Interviewer: This site on FlhC, a flagellar transcriptional activator from Chromatiaceae, mixes greasy side chains with charged ones across helix, strand and loop. How does a nanobody satisfy both kinds of chemistry?

The target is: MPDPHLARHDAETLALALLRHGARVGVVHWATGLKSTVLAGWYRQLHGRAPPRGPLPDSAGSMIRTRTEHAAASLFGVVYAEHRRDGALGRMIDPQGLVRAYELYLALIDGPHAGVLGINQAWIVARDLRAGLAAIAWCPSCEAPYIAMRDAILIGCPLCALYARAGGRVSPRRAGHSDATSR

The starting nanobody is: QVQLVESGGGLVQAGDSLRLSCAASGRNFSLFIMGWFRQALGKEREFVAVIGRRDGSTYYTDSVKGRFTISRDNAKNTVYLQMNSLKPEDTAVYYCARHKYMELIDAEDEENYYYWGQGTQVTVSS

Computed backbone of the complex, before any changes:
Amino acid sequence: MPDPHLARHDAETLALALLRHGARVGVVHWATGLKSTVLAGWYRQLHGRAPPRGPLPDSAGSMIRTRTEHAAASLFGVVYAEHRRDGALGRMIDPQGLVRAYELYLALIDGPHAGVLGINQAWIVARDLRAGLAAIAWCPSCEAPYIAMRDAILIGCPLCALYARAGGRVSPRRAGHSDATSR
Amino acid sequence: QVQLVESGGGLVQAGDSLRLSCAASGRNFSLFIMGWFRQALGKEREFVAVIGRRDGSTYYTDSVKGRFTISRDNAKNTVYLQMNSLKPEDTAVYYCARHKYMELIDAEDEENYYYWGQGTQVTVSS
């Protein structure tokens, strides 16, 4: 049997890491088993405000609505897939793997883009990867890994899509090119 | 842009061994899940074996377990299928393929693979 004092300490350490990143009290309660009233108090102490309320999105596919969000979710998803414990069938989200992956994701992403994917959205990506509602696919054109999502608004590699929107089809001297199809 | 080229097939007798090779072009070979399928005359293509990324785990269809070994040499961008104790039932065209996903999803479903080789014929006589 694991030592109950070490298990409690590990749970509290994980809870504080999640709360520092702004995780919903419900997510932290699920991940750690700690009482919601304790977690809400810690949230308030850490952030100076009450924890946010309201539902989380139903799926990664419905949550991700821009190519920039899709690229951020794809980077996080790749990092998470590399850092979660191997050998599990993915029946449970690995909350410690989630925190490790999210912190590495933040270290890799540029500062202006750091807010594109929050910890709650990362949790939804991790959940959908575990459930098989999302998978990391290799782009057949650029070979970048990206998250492919069931019932997604956005389909296909976000890096190829962003490159096309930024005028990657134009010469370096044709600034301001835009694709007339904005759909 | 990725090409897969199988080699090492031929005509052998039951009980013999053969080693198939699959040379892959392209970058980052070690990051991809690679598999072998086979198709006997008049039958659907069936899964044989798969090897995970880098030094990853292997998985085999039941009929070849203990006889076939999939391996990879990441320095040479090559996947191997060592086939021992060959039986007439192993007669087929053998195909190398790359898995679509970073993690193995439904190993036996050929729809989760792309970049297929042209195949190499293995014939096992009685």
């Amino acid at each position: 049997m694991p030592d109950p004092h070490l298990a409690r300490h590990d749970a509290e350490t994980l809870a504080l890491a999640l709360l520092r990143h702004g995780a919903r009290v419900g997510v932290v309660h699920w991940a750690t088993g700690l009482k919601s009233t304790v977690l809400a108090g810690w949230y308030r102490q850490l952030h100076g405000r009450a924890p946010p309320r309201g539902p989380l999105p139903d799926s990664a596919g419905s949550m991700i609505r821009t190519r920039t969000e899709h690229a951020a979710a794809s980077l996080f998803g790749v990092v998470y897939a590399e850092h979660r414990r191997d050998g599990a069938l993915g029946r449970m989200i690995d909350p410690q793997g989630l925190v490790r992956a999210y912190e590495l994701y933040l270290a890799l992403i540029d500062g202006p883009h750091a807010g594109v994917l929050g910890i709650n959205q990362a949790w939804i990506v991790a959940r959908d990867l575990r459930a098989g509602l999302a998978a990391i696919a290799w782009c057949p054109s650029c070979e970048a890994p990206y998250i492919a999502m069931r019932d997604a608004i956005l389909i296909g590699c976000p890096l190829c899509a962003l490159y096309a929107r930024a005028g990657g089809r134009v010469s370096p001297r044709r600034a301001g090119h835009s694709d007339a199809t904005s759909r | 842009q990725v090409q897969l080229v199988e080699s090492g097939g031929g005509l052998v007798q039951a009980g013999d061994s053969l080693r198939l090779s699959c040379a892959a072009s392209g970058r980052n070979f070690s990051l991809f899940i690679m598999g072998w399928f086979r198709q006997a005359l008049g039958k659907e293509r069936e899964f044989v074996a798969v090897i995970g990324r880098r030094d990853g785990s292997t998985y085999y269809t039941d009929s070849v377990k203990g006889r076939f070994t999939i391996s990879r040499d990441n320095a040479k961008n090559t996947v191997y299928l060592q086939m021992n104790s060959l039986k007439p039932e192993d007669t087929a065209v053998y195909y190398c393929a790359r898995h679509k996903y970073m993690e193995l999803i439904d190993a036996e479903d050929e729809e989760n693979y792309y970049y297929w080789g042209q195949g190499t014929q293995v014939t096992v006589s009685s």

Designer: Every structure and binding outcome here is computed; none is measured. Numbering runs sequentially along each chain, with no antibody scheme. At the start, the binder's CDR3 loop pairs backbones with the target's Ile136 and Trp138. Binder Arg53, Arg98 and Glu103 form salt bridges with target Glu82, Glu143 and Arg84, respectively.

Interviewer: What does Arg53Lys/Tyr101Arg do to the binder?

Designer: It is predicted to impair binding severely. Arg53's bridge to target Glu82 and Tyr101's contact with target Ala135 and Ala137 give way to no reliable binding geometry at all. A charge may suit those alanines poorly, but that is only an inference.

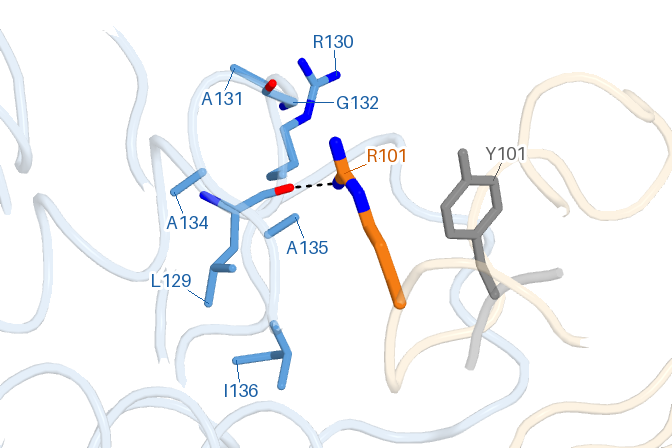
Tyr101Arg near target Ala135 and Ile136, with the old side chain gray, the new one orange and target residues blue. Here and below, any dashes link polar atoms that lie close in one sampled model; the discussion ignores those that don't recur across predictions.

Interviewer: And Phe32His/Tyr114Arg?

Designer: This variant ranks better and becomes the working design. In CDR1, His32 lies against target Trp138 as phenylalanine did. In CDR3, Arg114 keeps the hydrogen bond to Trp138's backbone and adds contact with target Pro140. That may help, though the replacements share the credit.

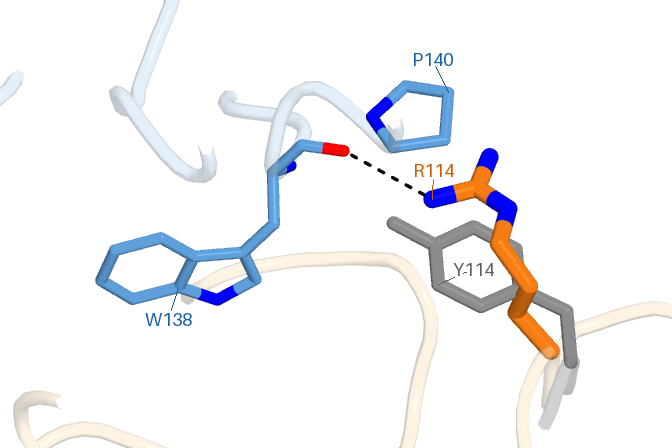
Tyr114Arg beside target Trp138 and Pro140.

Interviewer: What about Leu31Phe/Tyr101Leu?

Designer: Predicted affinity decreases sharply. Phe31 keeps target Trp138 and also reaches Glu82. Tyr101 in the working design spans target Ala135, Ile136 and Ala137, whereas leucine misses Ile136. A broad ring may cover this strand better than a branched chain.

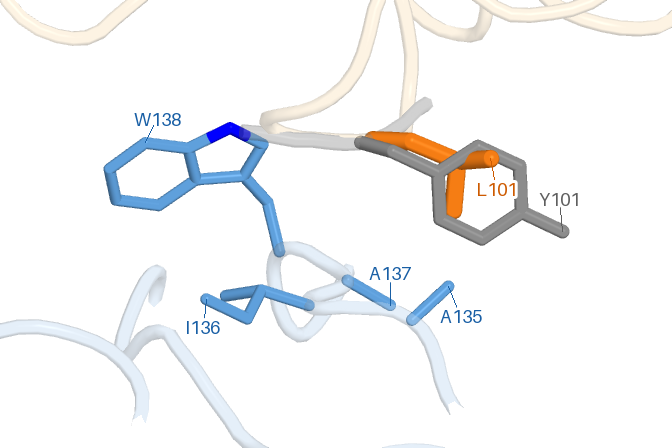
Tyr101Leu with target Ala135, Ile136, Ala137 and Trp138.

Interviewer: How does His32Phe/Arg54Gly fare?

Designer: It is predicted to bind more weakly. The restored phenylalanine still meets target Trp138, but glycine in CDR2 gives up Arg54's salt bridge to target Glu82 and makes no lasting contact. Either replacement could be responsible.

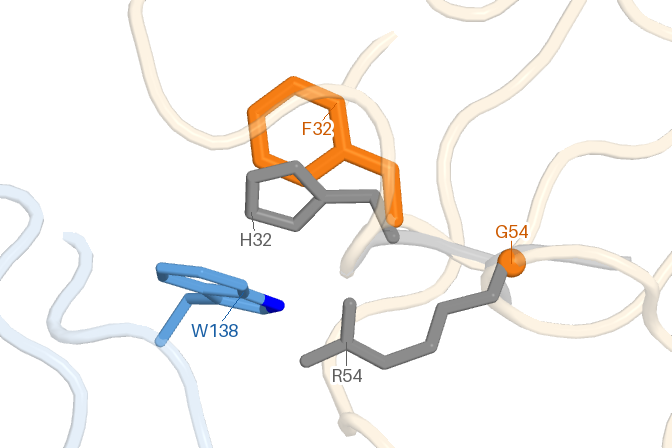
His32Phe/Arg54Gly with target Trp138, the old binder overlaid on the new pose.

Interviewer: Suppose the pair is Arg53His/Met102Tyr.

Designer: That ranks far worse. Arg53 bonds to the backbone of target Ala81 and bridges to Glu82; the shorter histidine holds neither. Tyr102 keeps the backbone pairing with target Ile136, touches Ala81 and hydrogen-bonds to Glu82, but loses methionine's contact with Val78. The new contacts apparently do not cover the losses.

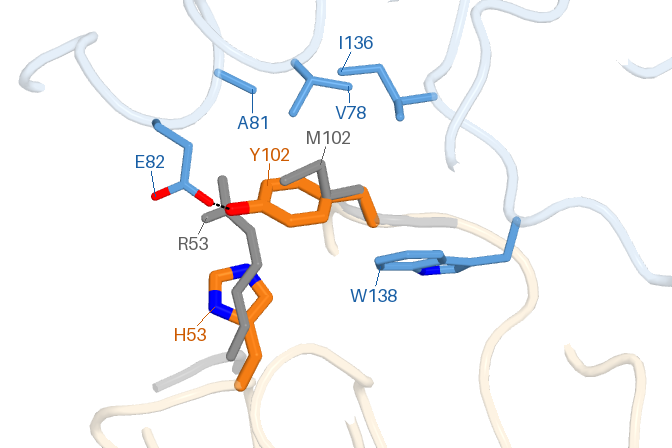
Arg53His/Met102Tyr among target Val78, Ala81, Glu82, Ile136 and Trp138.

Interviewer: What happens with His32Leu/Arg53Leu?

Designer: The pair is expected to reduce affinity greatly. Leu32 still rests on target Trp138, but Leu53 only grazes Ala81, its side chain unable to make arginine's polar bonds. That loss may outweigh gains elsewhere, including a bond from binder Glu103 to the backbone of target Ile136.

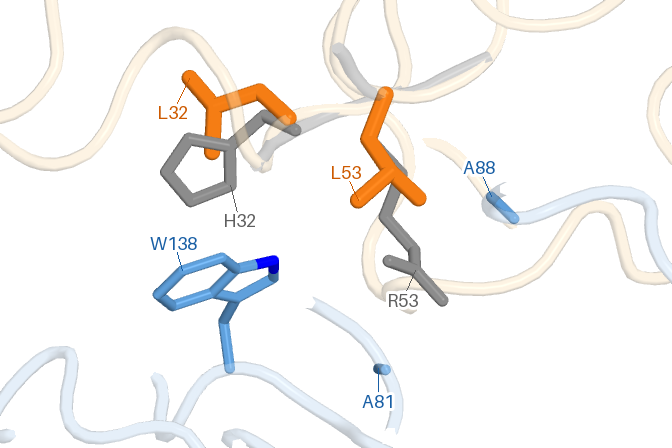
His32Leu/Arg53Leu near target Ala81, Ala88 and Trp138, the old binder overlaid on the new pose.

Interviewer: And Arg54Tyr/Arg114Thr?

Designer: Predicted affinity is essentially unchanged, so the working design stays. Tyr54 merely brushes target Glu82, while Thr114 loses the bond to target Trp138 and scarcely reaches Pro140. The contacts do not explain this tolerance, but it suggests that neither arginine is indispensable.

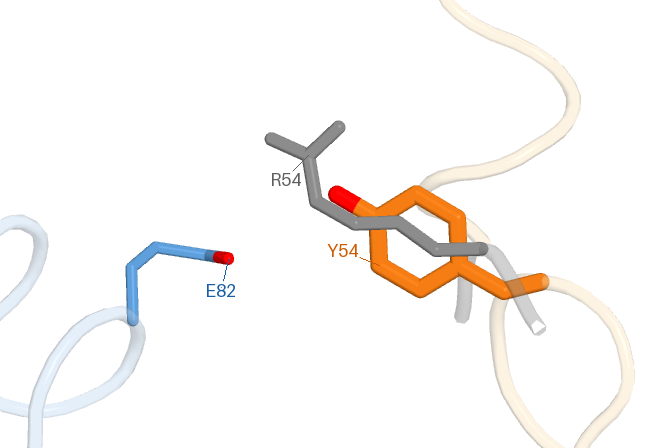
Arg54Tyr beside target Glu82.

Interviewer: What does reversing charges in CDR3 with Arg98Glu/Lys100Glu do?

Designer: It is predicted to impair binding. Glu100 keeps the backbone bond to target Trp138, which needs no particular side chain. Glu98 loses the bridge to target Glu143 and may repel it. Binder Arg27 and Arg114 pair with Glu143 instead, with Arg114 leaving Pro140, but this seems insufficient.

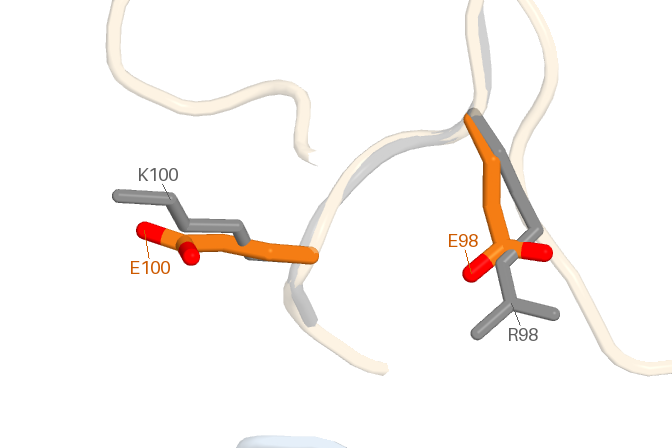
Arg98Glu/Lys100Glu, the old binder overlaid on the new pose, with no target residue near enough to draw.

Interviewer: How about Met102Leu/Arg114Trp?

Designer: The variant ranks worse. The pose shifts, and Leu102 retains target Ile136 and Trp138 but misses Val78. Trp114 touches target Pro140 without bonding to Trp138's backbone. Since the Thr114 variant tolerates losing that bond, I suspect the loss of methionine's long, flexible reach.

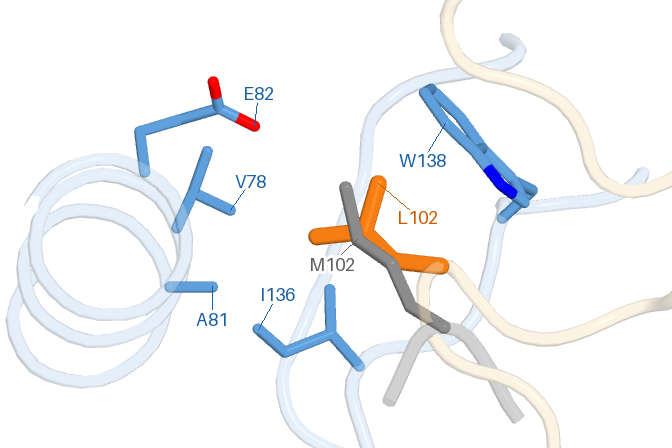
Met102Leu among target Val78, Ala81, Glu82, Ile136 and Trp138.

Interviewer: What comes of Arg53Tyr/Glu103Ser?

Designer: This is expected to enhance affinity, and it becomes the working design. The old bridges from these positions to target Glu82 and Arg84 disappear, and the pose shifts. Tyr53 lies against target Ala81, Gly87 and Ala88, hydrogen-bonding to the backbones of Ala81 and Gly87. Ser103 just skims target Ala88 and Leu89, while binder Asn28, Leu31 and Ile33 gain contacts. Small target residues plausibly leave room for a ring and expose their backbone to it, though serine may contribute too.

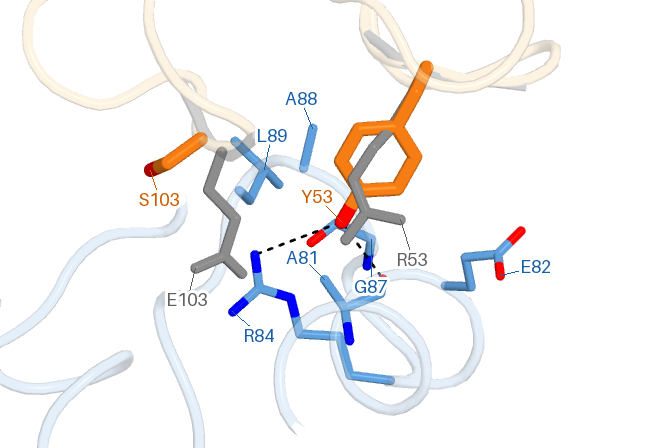
Arg53Tyr/Glu103Ser with target Ala81, Glu82, Arg84, Gly87, Ala88 and Leu89, the old binder overlaid on the new pose.

Interviewer: From there, what about Leu31Tyr/Leu104Met?

Designer: Predicted affinity decreases. Tyr31 adds a hydrogen bond to target Glu82, but Met104 gives up leucine's backbone pairing with target Ala88 and its contact with Leu89, hardly touching even Gly87. The binder moves and Tyr53 loses some packing, so a loosened hold on the target loop is a likely cause.

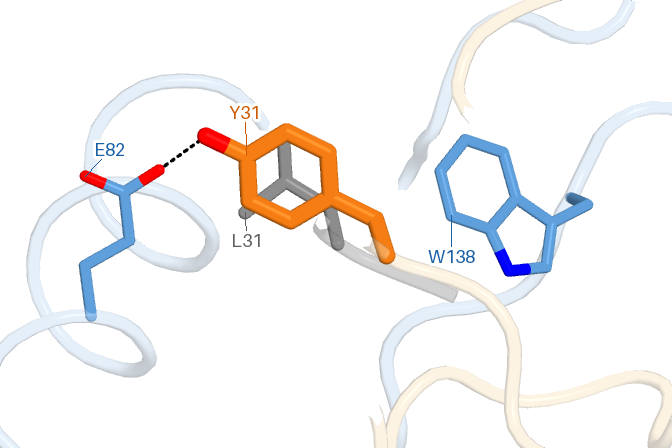
Leu31Tyr beside target Glu82 and Trp138.

Interviewer: And Tyr59Arg/Tyr101Asn?

Designer: That variant is predicted to bind much more weakly. In CDR2, Arg59 abandons tyrosine's contact with target Leu89. Asn101 misses target Ile136, as leucine did. The pose shifts, and binder Tyr53 loses its bond to target Gly87. Both nonpolar patches probably prefer a ring to these polar side chains.

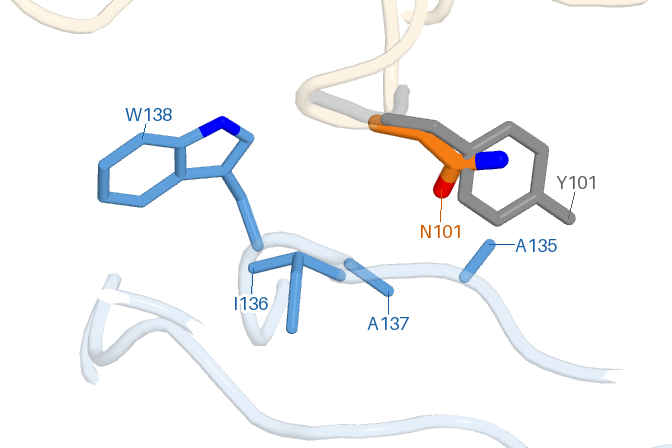
Tyr101Asn with target Ala135, Ile136, Ala137 and Trp138.

Interviewer: What does Arg54Lys/Ser103Gly give?

Designer: It ranks worse. Lys54 trades the salt bridge with target Glu82 for packing and a bond to its backbone, and Gly103 loses serine's light touch on the target loop. As the pose shifts, binder Ile33 and Tyr53 leave target Ala88. Glycine may make CDR3 too flexible, although its effect is not isolated.

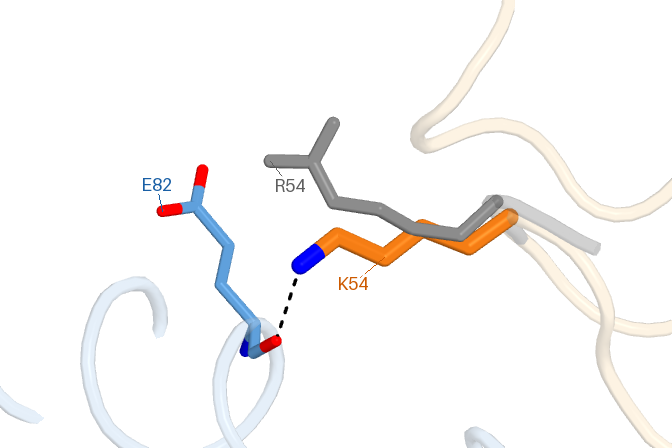
Arg54Lys beside target Glu82.

Interviewer: And Tyr53Met/Arg54Lys?

Designer: Predicted affinity decreases steeply. No dependable pose emerges, so there are no new contacts to interpret. Methionine lacks the ring and hydroxyl that tyrosine offers to target Ala81 and Gly87, which may matter, but Arg54, the partner of target Glu82, changes too.

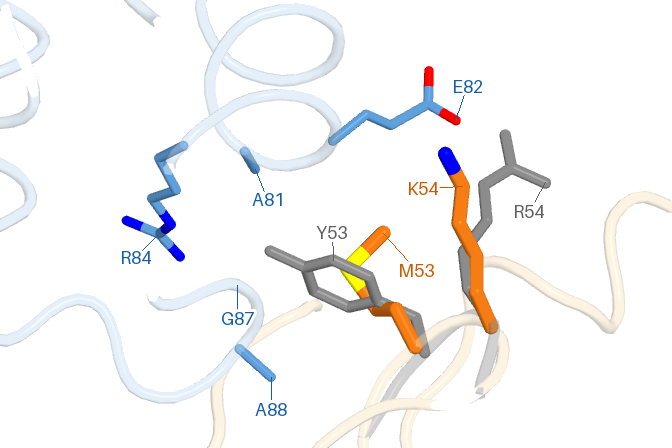
Tyr53Met/Arg54Lys near target Ala81, Glu82, Arg84, Gly87 and Ala88, the variant overlaid on the earlier design's pose.

Interviewer: What about His32Lys/Ser103Asn?

Designer: It ranks far worse. Lys32 keeps target Trp138 and adds a bridge to Glu143, and Asn103 turns from the target loop to bond with Ile136's backbone. But the binder shifts: its Asn28 leaves Trp138, Arg54 loses its bridge to Glu82, and Met102 loses a bond to target Arg84. The new bonds seem to come at the expense of the overall fit.

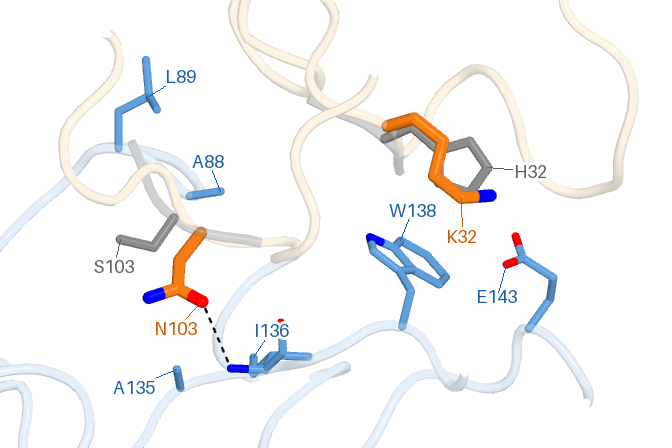
His32Lys/Ser103Asn with target Ala88, Leu89, Ala135, Ile136, Trp138 and Glu143.

Interviewer: Which design comes out best overall?

Designer: The one carrying Phe32His/Arg53Tyr/Glu103Ser/Tyr114Arg. It is predicted to bind far more tightly than the start, with a confidently modelled interface.

Its sequence is: QVQLVESGGGLVQAGDSLRLSCAASGRNFSLHIMGWFRQALGKEREFVAVIGYRDGSTYYTDSVKGRFTISRDNAKNTVYLQMNSLKPEDTAVYYCARHKYMSLIDAEDEENYRYWGQGTQVTVSS

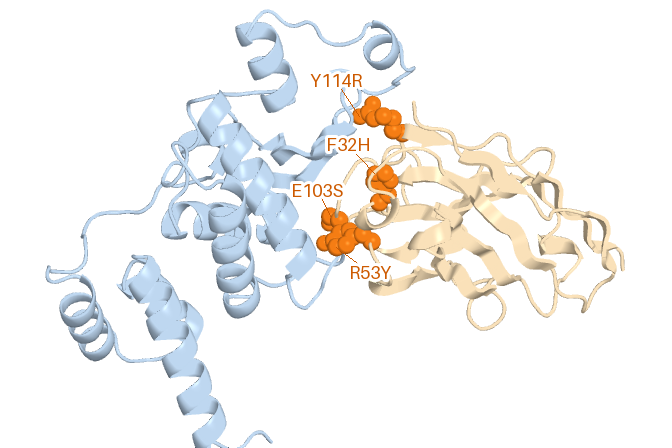
The whole final complex, with the target pale blue, the binder pale orange and side chains that differ from the start as orange spheres.

Interviewer: So what does this target want from a binder?

Designer: With the caution that every replacement comes paired with another, the predictions favor a CDR3 that pairs backbones with target Ile136, Trp138 and Ala88. On the binder, they favor an aromatic Tyr101 across the strand, a flexible Met102 reaching target Val78, and Leu104 and Tyr59 against target Leu89. Tyr53 supplies a ring and hydrogen bonds for the target's Ala81 and Gly87, with a small serine at binder position 103. Binder Leu31 and His32 cover target Trp138, and a positive Arg98 suits target Glu143, while binder positions 54 and 114 tolerate some change.

The predictions disfavor acidic side chains near target Glu143, giving up the rings at binder positions 53 and 101, and extra polar bonds that cost the binder its hold on the target's loop and strand.